# Design review: a nanobody against a DUF177 protein

The target was a DUF177 domain-containing protein from Campylobacterota.

Target sequence: MKIAFDKVGSTAKPIELSSEGITLEGTLKKSGYHQVTLDAHMSGSIELDCDRCGDTYNYDVDNELQLRLSDIVSEDKDDLDIIEFLDGEIDLSYILQSEINTFKNAYNYCSKCVDSDEDFEVEY

Starting nanobody, numbered sequentially rather than by an antibody scheme: QVQLQESGGGLVQSGGSLRLSCAASRNLRDYLSIGWYRQAPGNQRELVASILINGATRYVDSVKGRFTISRDIAENTVYLQMNSLNPEDTAVYYCKGLLARLLRRREYWGKGTQVTVSS

Structure prediction before any mutation:
Amino acid sequence: MKIAFDKVGSTAKPIELSSEGITLEGTLKKSGYHQVTLDAHMSGSIELDCDRCGDTYNYDVDNELQLRLSDIVSEDKDDLDIIEFLDGEIDLSYILQSEINTFKNAYNYCSKCVDSDEDFEVEY
Amino acid sequence: QVQLQESGGGLVQSGGSLRLSCAASRNLRDYLSIGWYRQAPGNQRELVASILINGATRYVDSVKGRFTISRDIAENTVYLQMNSLNPEDTAVYYCKGLLARLLRRREYWGKGTQVTVSS
């Protein structure tokens, strides 16, 4: 689901979409120069696989998602809640799928398997 | 914007107990993981204990059975209960939070709180 930036006005535009058992529901609203705010709630349950033991387990999602969407390059590179769509289209399917994949990367270990893991950090 | 603030460190006798607190400025459910690391003089910073976003906990072997990590979602606070302390637990203890949005990740660290265990 894609929505052009210039079709989002000052009146809140309702959105709803689902993927992999997770629903993203909320609004888009123009909130500034080249800026649209997504104010949404993610809810549902996804099945994850533990990387250590291979067992499946369910994760219940119940999270607020507030993003500032921009169709130009943002000056604040460190704000995780600013998302750029430089082609001028808000890709809601990309947002939802990317958040689901974020959870999948965060839940690769079930509670019985998280012992003695290292640091690993290399993140950037 | 994202801040983690530790408290509860201090000087304690061997065999004693301390409880550390980490106050987060952001909803704890936004963290993929949050927990405690420590650094003794001359050593690298090492994991002590952490809580994953689903509530699962992990501990380094040297503290299992002695330390307990917990969180209070309503207060946005993570705790480390440290029992049966020994001098080798002397270190600066840091709170670390891992945030992610759309596969981008950032680590955030507190300034640390000193724990000193006298023999």
């Amino acid at each position: 689901m894609k929505i052009a930036f210039d079709k989002v006005g000052s009146t809140a535009k309702p959105i709803e979409l689902s993927s992999e058992g997770i629903t993203l529901e909320g609004t888009l609203k123009k909130s500034g120069y080249h800026q649209v705010t997504l104010d949404a709630h993610m809810s549902g349950s996804i099945e994850l696989d533990c990387d250590r033991c291979g067992d499946t387990y369910n994760y219940d999602v119940d999270n607020e998602l507030q993003l500032r969407l921009s169709d130009i390059v943002s000056e604040d590179k460190d704000d995780l809640d600013i998302i750029e769509f430089l082609d001028g289209e808000i890709d809601l399917s990309y947002i939802l799928q990317s958040e689901i994949n974020t959870f999948k990367n965060a839940y690769n270990y079930c509670s019985k398997c998280v012992d003695s893991d290292e640091d690993f950090e290399v993140e950037y | 914007q994202v801040q983690l603030q530790e408290s509860g460190g201090g000087l304690v006798q061997s065999g004693g107990s301390l409880r550390l607190s980490c106050a987060a400025s952001r909803n704890l459910r936004d963290y993929l993981s949050i927990g405690w690391y420590r650094q003794a003089p001359g050593n690298q910073r090492e994991l002590v204990a952490s809580i994953l976003i689903n509530g699962a906990t992990r501990y380094v072997d040297s503290v299992k059975g002695r330390f307990t990590i917990s969180r209070d979602i309503a207060e946005n606070t993570v705790y480390l209960q440290m029992n049966s302390l020994n001098p080798e637990d002397t270190a600066v203890y840091y709170c670390k939070g891992l945030l992610a949005r759309l596969l981008r990740r950032r680590e955030y660290w507190g300034k640390g709180t000193q724990v000193t265990v006298s023999s």

All structures and binding outcomes described here were computed, and none was measured.

## Round 1: Tyr31Phe/Ile53Phe

Per the model, Tyr31Phe/Ile53Phe greatly enhanced recognition of the target, and the result became the working design. In the binder's CDR2, Ile53 had rested against target Tyr59, Phe103 and Tyr107. Phe53 lay among target Leu48, Tyr59, Phe103, Ala106 and Asn108 and made a backbone hydrogen bond to Tyr59. The pose shifted, adding contacts that included a hydrogen bond from binder Asn54 to target Tyr57.

Binder position 31, in CDR1, made no steady contact before or after. A ring filling a largely hydrophobic pocket is therefore the likelier explanation, although the edits were not separated.

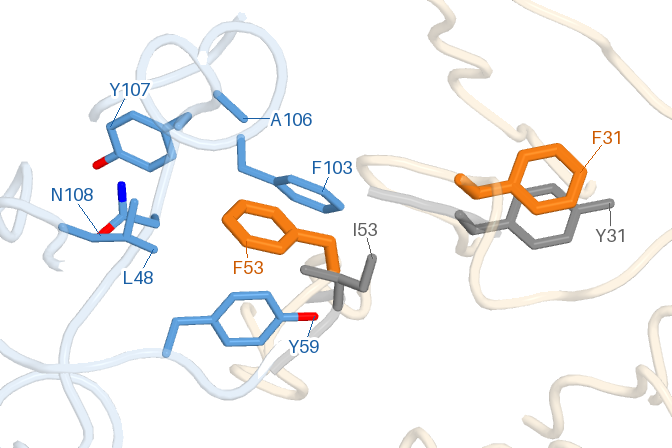
Ile53Phe and Tyr31Phe, with old side chains in gray, new ones in orange, and target Leu48, Tyr59, Phe103, Ala106, Tyr107 and Asn108 in blue. The close-ups each come from a single predicted structure, whose polar contacts are dashed; the text goes by what most predictions agree on, which may be fewer bonds.

## Round 2: Phe53Leu/Arg58Tyr

Relative to the working design, Phe53Leu/Arg58Tyr weakened the predicted association and was dropped. Leucine kept target Tyr59 and Phe103 but lost Leu48, Ala106 and Asn108, suggesting an underfilled pocket. Further along CDR2, position 58 exchanged target Tyr109 and a salt bridge with Glu123 for contact with Val114 and Asp115. Either edit could have contributed.

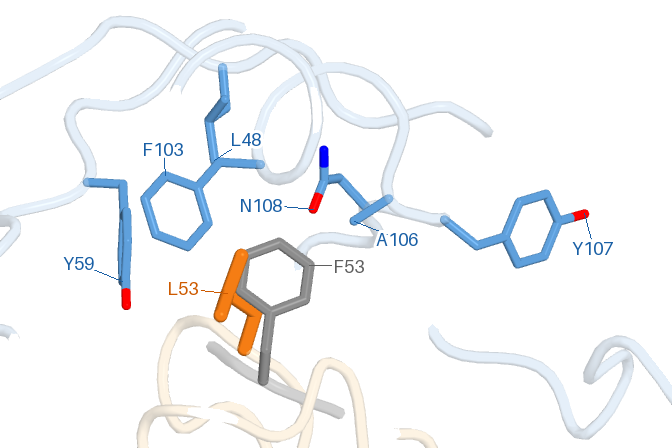
Phe53Leu with target Leu48, Tyr59, Phe103, Ala106 and Asn108.

## Round 3: Asn54Arg/Arg58His

Asn54Arg/Arg58His came out far worse than the working design in the prediction and was discarded. Arginine preserved the hydrogen bonds from position 54 to target Tyr57 and the Tyr109 backbone, while binder His58 engaged target Tyr124 in place of Tyr109 and Glu123. Nearby, binder Phe53 lost target Leu48, and binder Leu52 lost target Asn108. The pair may have disturbed how the whole loop sat.

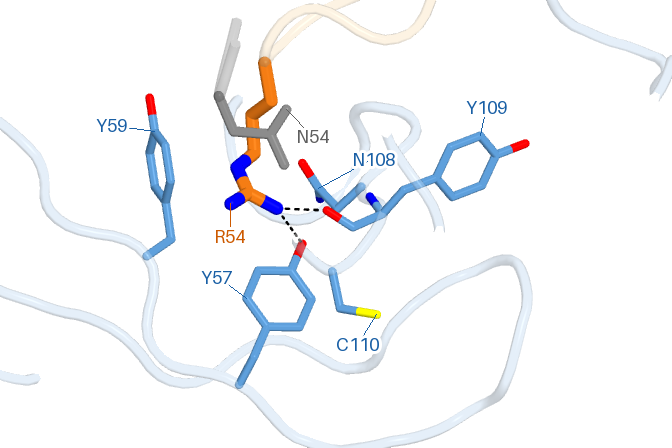
Asn54Arg with target Tyr57, Tyr59 and Tyr109.

## Round 4: Ala100Gln

According to the model, Ala100Gln probably impaired recognition, so alanine stayed. This CDR3 residue had only grazed target Leu80 and Thr102. Glutamine pressed against Thr102, but binder Leu102 and Leu103 lost their backbone hydrogen bonds to target Glu99 and Thr102. The extra bulk plausibly lifted the loop from the target helix.

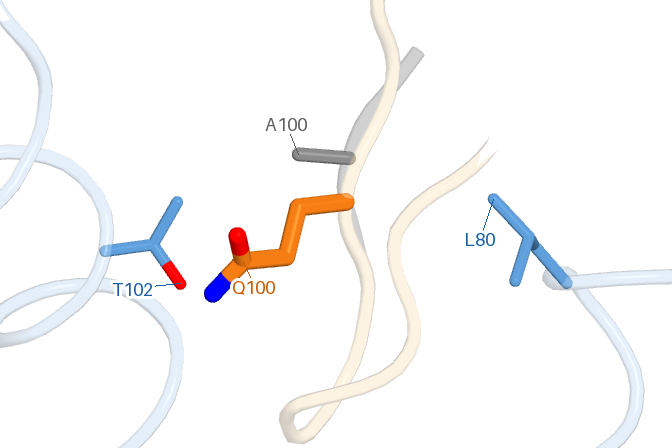
Ala100Gln with target Leu80 and Thr102.

## Round 5: Leu32Phe/Phe53Leu

Compared with the working design, Leu32Phe/Phe53Leu weakened the modelled association and was not kept. In CDR1, Phe32 reached target Thr102 and Phe103 as well as the Ala106 that leucine had touched. Binder Leu53 again held only target Tyr59 and Phe103, and binder Asn54 lost its hydrogen bond to target Tyr57. A ring added in CDR1 apparently could not replace the one removed from CDR2.

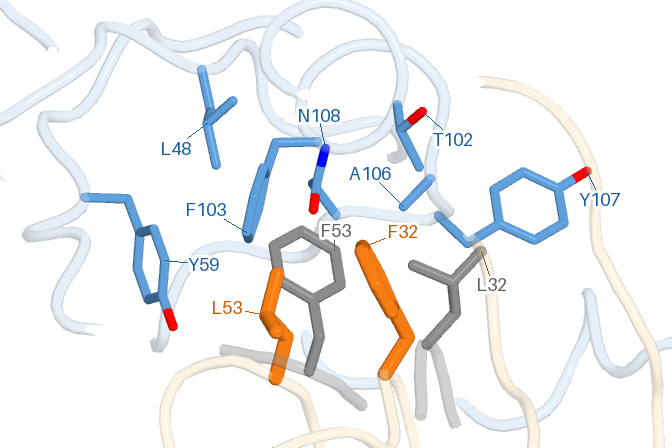
Leu32Phe and Phe53Leu with target Leu48, Tyr59, Thr102, Phe103 and Ala106.

## Round 6: Arg101His/Leu102Ser

The computed outcome for Arg101His/Leu102Ser was far worse, and the working design stood. In CDR3, Arg101 had lain against target Leu65 and Leu80 and formed a salt bridge with Asp81. Binder Leu102 had nestled among target Ile83, Tyr94, Ile95, Ser98 and Glu99. The variant could not be placed reliably, so its contacts are unknown. Histidine is shorter than arginine and mostly neutral, and serine is small and polar, so the pair probably removed both a charge pairing and a hydrophobic anchor.

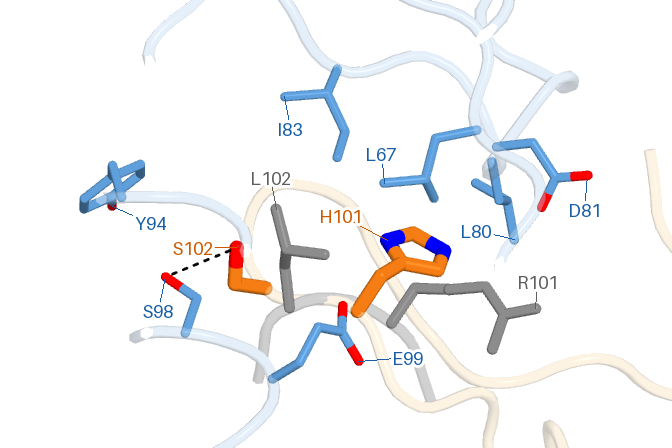
Arg101His and Leu102Ser with target Leu80, Asp81, Ile83, Tyr94, Ser98 and Glu99.

## Round 7: Phe53Ile/Arg58Leu

Per the model, Phe53Ile/Arg58Leu probably impaired recognition, and neither edit was retained. Isoleucine kept the backbone hydrogen bond to target Tyr59, but its packing shrank to Phe103 alone. Binder Leu58 lay against target Tyr109, Val114 and Phe120, without arginine's salt bridge. That nonpolar contact seemingly did not offset the emptier pocket.

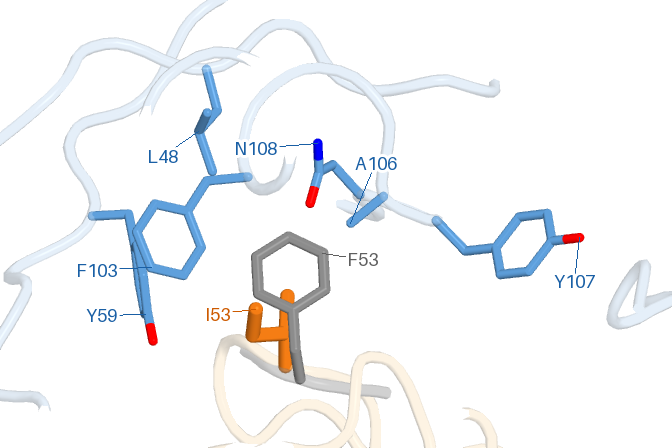
Phe53Ile with target Leu48, Tyr59, Phe103, Ala106 and Asn108.

## Round 8: Arg29Asn/Phe53Asn

Against the working design, Arg29Asn/Phe53Asn greatly weakened the predicted association and was dropped. In CDR1, position 29 lost its backbone hydrogen bond to target Asn63 and had no steady contact left. Binder Asn53 merely brushed target Ala106, Tyr107 and Asn108, while binder Asn54 let go of target Tyr57 and Tyr59. A small polar amide probably suits the pocket poorly, though the CDR1 loss may also have mattered.

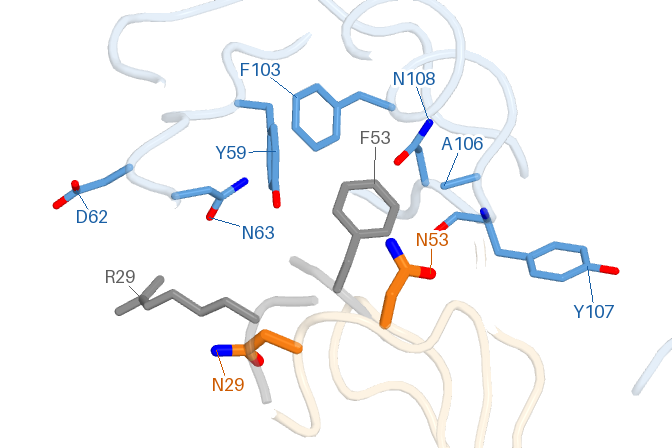
Arg29Asn and Phe53Asn with target Tyr59, Asp62, Asn63, Phe103 and Ala106.

## Round 9: Leu32Gln

Leu32Gln was predicted to be about equivalent to the working design, which kept its leucine. Glutamine maintained contact with target Ala106 and added a hydrogen bond to the Thr102 backbone, while binder Phe53 lost its backbone bond to target Tyr59. Gains and losses may have cancelled.

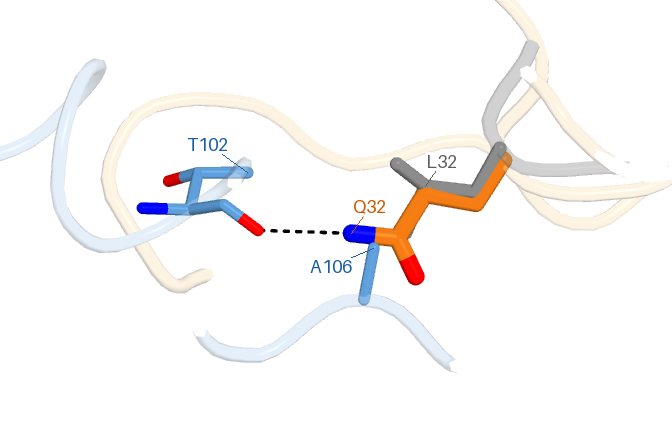
Leu32Gln with target Thr102 and Ala106.

## Round 10: Leu103Phe

The model indicated that Leu103Phe probably impaired recognition, and it was set aside. In CDR3, leucine had touched target Asn101 and made a backbone hydrogen bond to Thr102. Phenylalanine lost both and only skimmed target Tyr94. Binder Arg105 and Arg106 also lost contacts with target Asn105 and Asp78, respectively, suggesting that the rigid ring fitted poorly beside the helix.

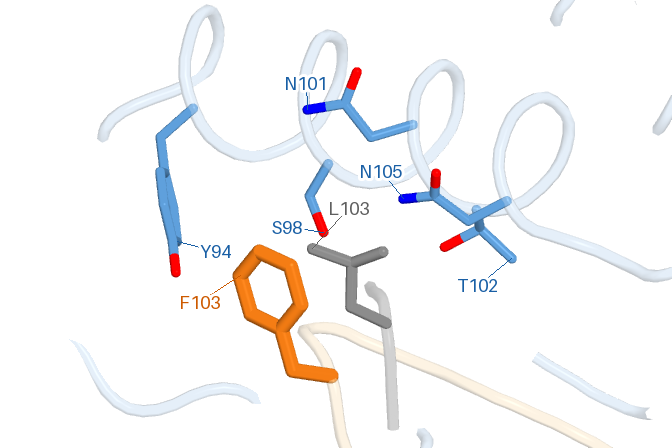
Leu103Phe with target Tyr94, Asn101, Thr102 and Asn105.

## Round 11: Phe53Tyr/Arg58Ser

Relative to the working design, Phe53Tyr/Arg58Ser weakened the computed association and was not adopted. Tyrosine retained target Tyr59, Phe103 and Ala106 and hydrogen-bonded to Asn108, but lost Leu48 and the backbone bond to Tyr59. Binder Ser58 touched target Phe120 instead of Tyr109 and Glu123. Accommodating the tyrosine hydroxyl may have displaced the ring, although that edit was not tested alone.

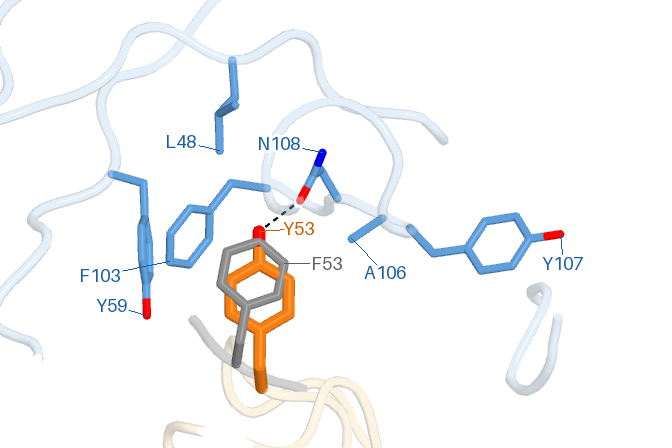
Phe53Tyr with target Leu48, Tyr59, Phe103, Ala106 and Asn108.

## Round 12: Leu52Phe/Arg105Gln

The prediction put Leu52Phe/Arg105Gln about level with the working design, which stayed unchanged. In CDR2, Leu52 had leaned on target Tyr107 and Asn108, whereas phenylalanine scarcely reached Tyr107. In CDR3, glutamine gave up arginine's hydrogen bond to the target Asn105 backbone and only grazed Leu80 and Tyr124. These contacts were perhaps dispensable, or were offset by gains such as a bond from binder Arg29 to the target Asp62 backbone.

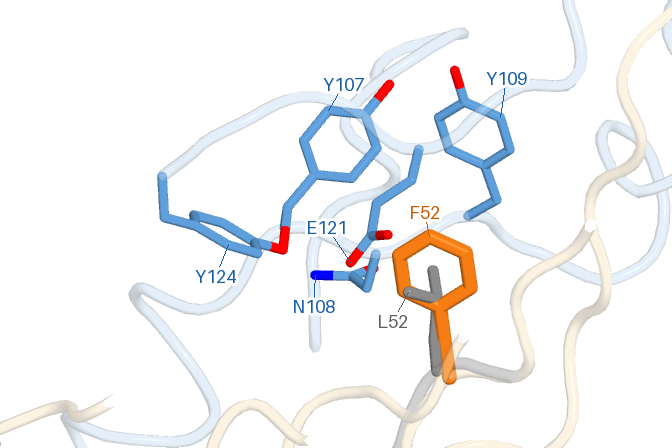
Leu52Phe with target Tyr107, Asn108 and Tyr109.

## Round 13: Arg58Gly

Per the model, Arg58Gly probably enhanced recognition, and it entered the working design. Glycine surrendered the salt bridge with target Glu123 and made only glancing contact with Tyr109 and Phe120. However, binder Thr57 gained a backbone hydrogen bond to target Tyr109, and binder Leu47 and Ser50 reached target Val122 and Phe120, respectively. Removing the side chain probably let this face of the nanobody settle closer. As a single edit, it showed that the modelled interface did not need that salt bridge.

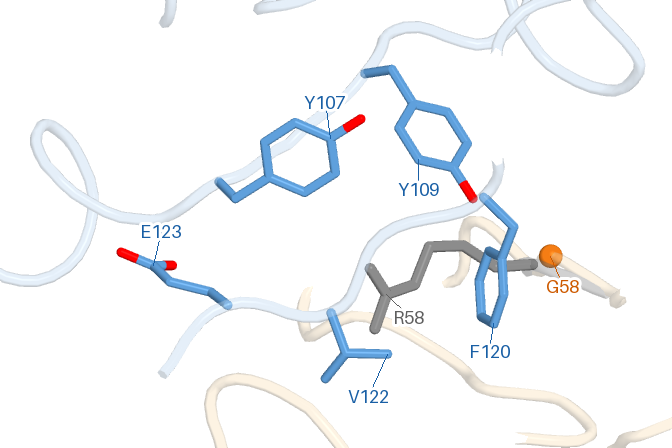
Arg58Gly with target Tyr109, Phe120, Val122 and Glu123.

## Round 14: Arg29Lys/Arg105Thr

Relative to the updated working design, Arg29Lys/Arg105Thr strengthened the predicted association, and both edits were carried forward. Lysine kept arginine's hydrogen bonds to target Asp62 and Asn63 and added packing against Asn63. Binder Arg105 had by now formed a salt bridge with target Glu123 and a hydrogen bond to the Tyr124 backbone. Threonine lost both and hardly met the target, while binder Leu32 gained target Tyr124. These contacts do not clearly explain the improvement, and neither edit can be credited alone.

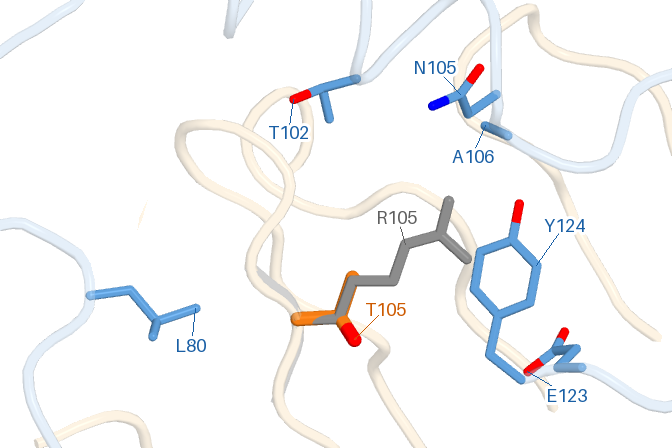
Arg105Thr with target Leu80, Asn105, Glu123 and Tyr124.

## Round 15: Ile34Asn

Ile34Asn was computed to be roughly equivalent to the working design and was not taken up. Neither side chain at this CDR1 position made steady contact with the target, which fits the neutral result. Binder Leu32 lost target Tyr124 at no evident cost.

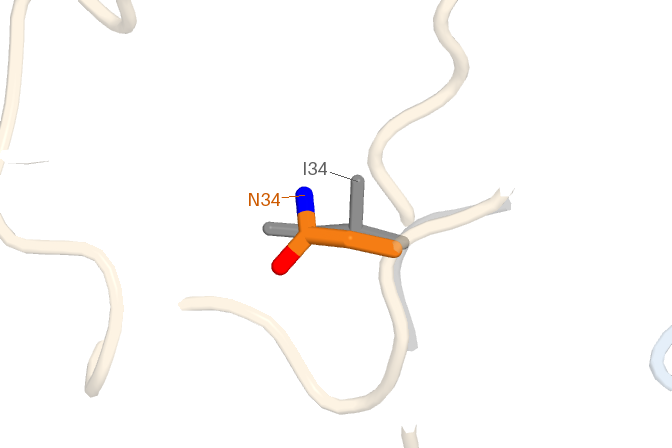
Ile34Asn, with no target residue close enough to be drawn.

## Round 16: Asn54Asp/Leu98Val

In the model, Asn54Asp/Leu98Val probably impaired recognition, and the pair was dropped. Aspartate still touched target Tyr59 but lost the hydrogen bonds to Tyr57 and the Tyr109 backbone, and binder Phe53 slipped from target Leu48. In CDR3, valine kept leucine's contact with target Tyr124. Aspartate lacks asparagine's side-chain hydrogen-bond donor, which makes position 54 the likelier cause, though it was not isolated.

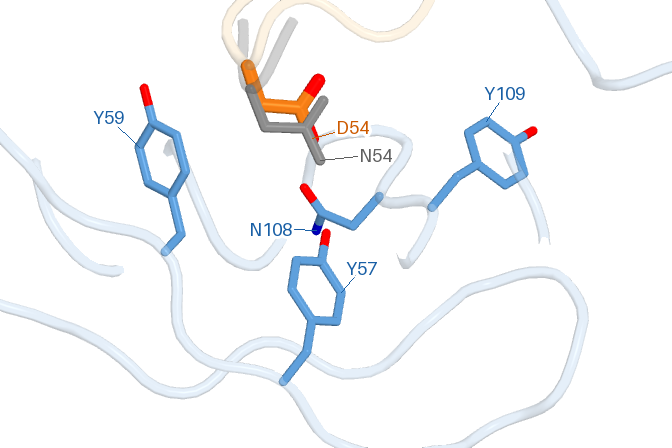
Asn54Asp with target Tyr57, Tyr59, Asn108 and Tyr109.

## Round 17: Gly58Leu/Leu103Phe

Compared with the working design, Gly58Leu/Leu103Phe weakened the modelled association and was discarded. Binder Gly58 had acquired a backbone hydrogen bond to target Tyr109, which leucine replaced with packing. Binder Phe103 this time kept the contacts with target Asn101 and Thr102 and added Asn105, while binder Leu52 lost target Tyr109. Bulk at position 58 may have blocked the close backbone approach, but Leu103Phe had also been unfavorable alone.

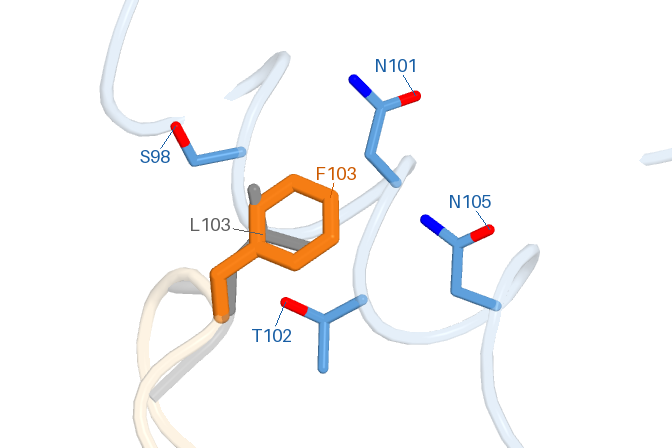
Leu103Phe with target Ser98, Asn101, Thr102 and Asn105.

## Final design: Arg29Lys/Tyr31Phe/Ile53Phe/Arg58Gly/Arg105Thr

The best design was the one reached in round 14. It was predicted to be far better than the starting nanobody, and its interface was modelled with confidence.

Final sequence: QVQLQESGGGLVQSGGSLRLSCAASRNLKDFLSIGWYRQAPGNQRELVASILFNGATGYVDSVKGRFTISRDIAENTVYLQMNSLNPEDTAVYYCKGLLARLLRTREYWGKGTQVTVSS

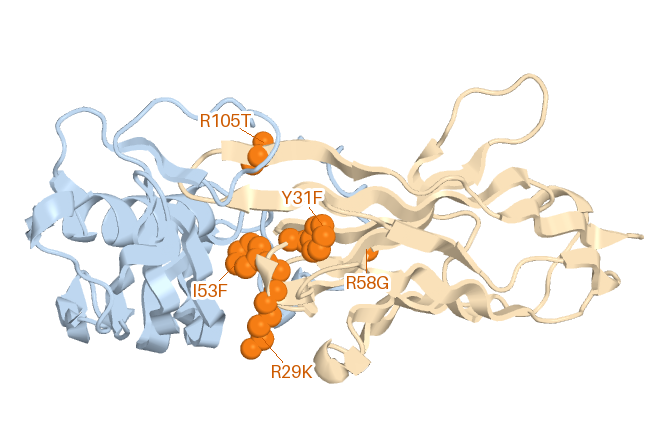
The whole final complex, with the target in pale blue, the binder in pale orange and the side chains that differ from the start as orange spheres.

## What this target wants from a binder

The predictions favored an interface carried by CDR2 and CDR3. In CDR2, they favored phenylalanine at 53 for the pocket around target Leu48, Tyr59 and Phe103, asparagine at 54 for hydrogen bonds to target Tyr57 and Tyr109, and glycine at 58 for a close backbone approach. Designs that replaced Phe53 with leucine, isoleucine, asparagine or tyrosine, or Asn54 with arginine or aspartate, all fared worse, although each carried a second edit.

In CDR3, the predictions favored a small alanine at 100, arginine at 101 opposite target Asp81, and leucines at 102 and 103 against the target helix. They argued against glutamine at 100, phenylalanine at 103 and especially Arg101His/Leu102Ser. Binder positions 32, 34, 52 and 105 tolerated some change, and Lys29 with Thr105 was favored as a pair. Overall, the predictions favored filling the hydrophobic pocket while avoiding added bulk where the binder's backbone could lie close to the target.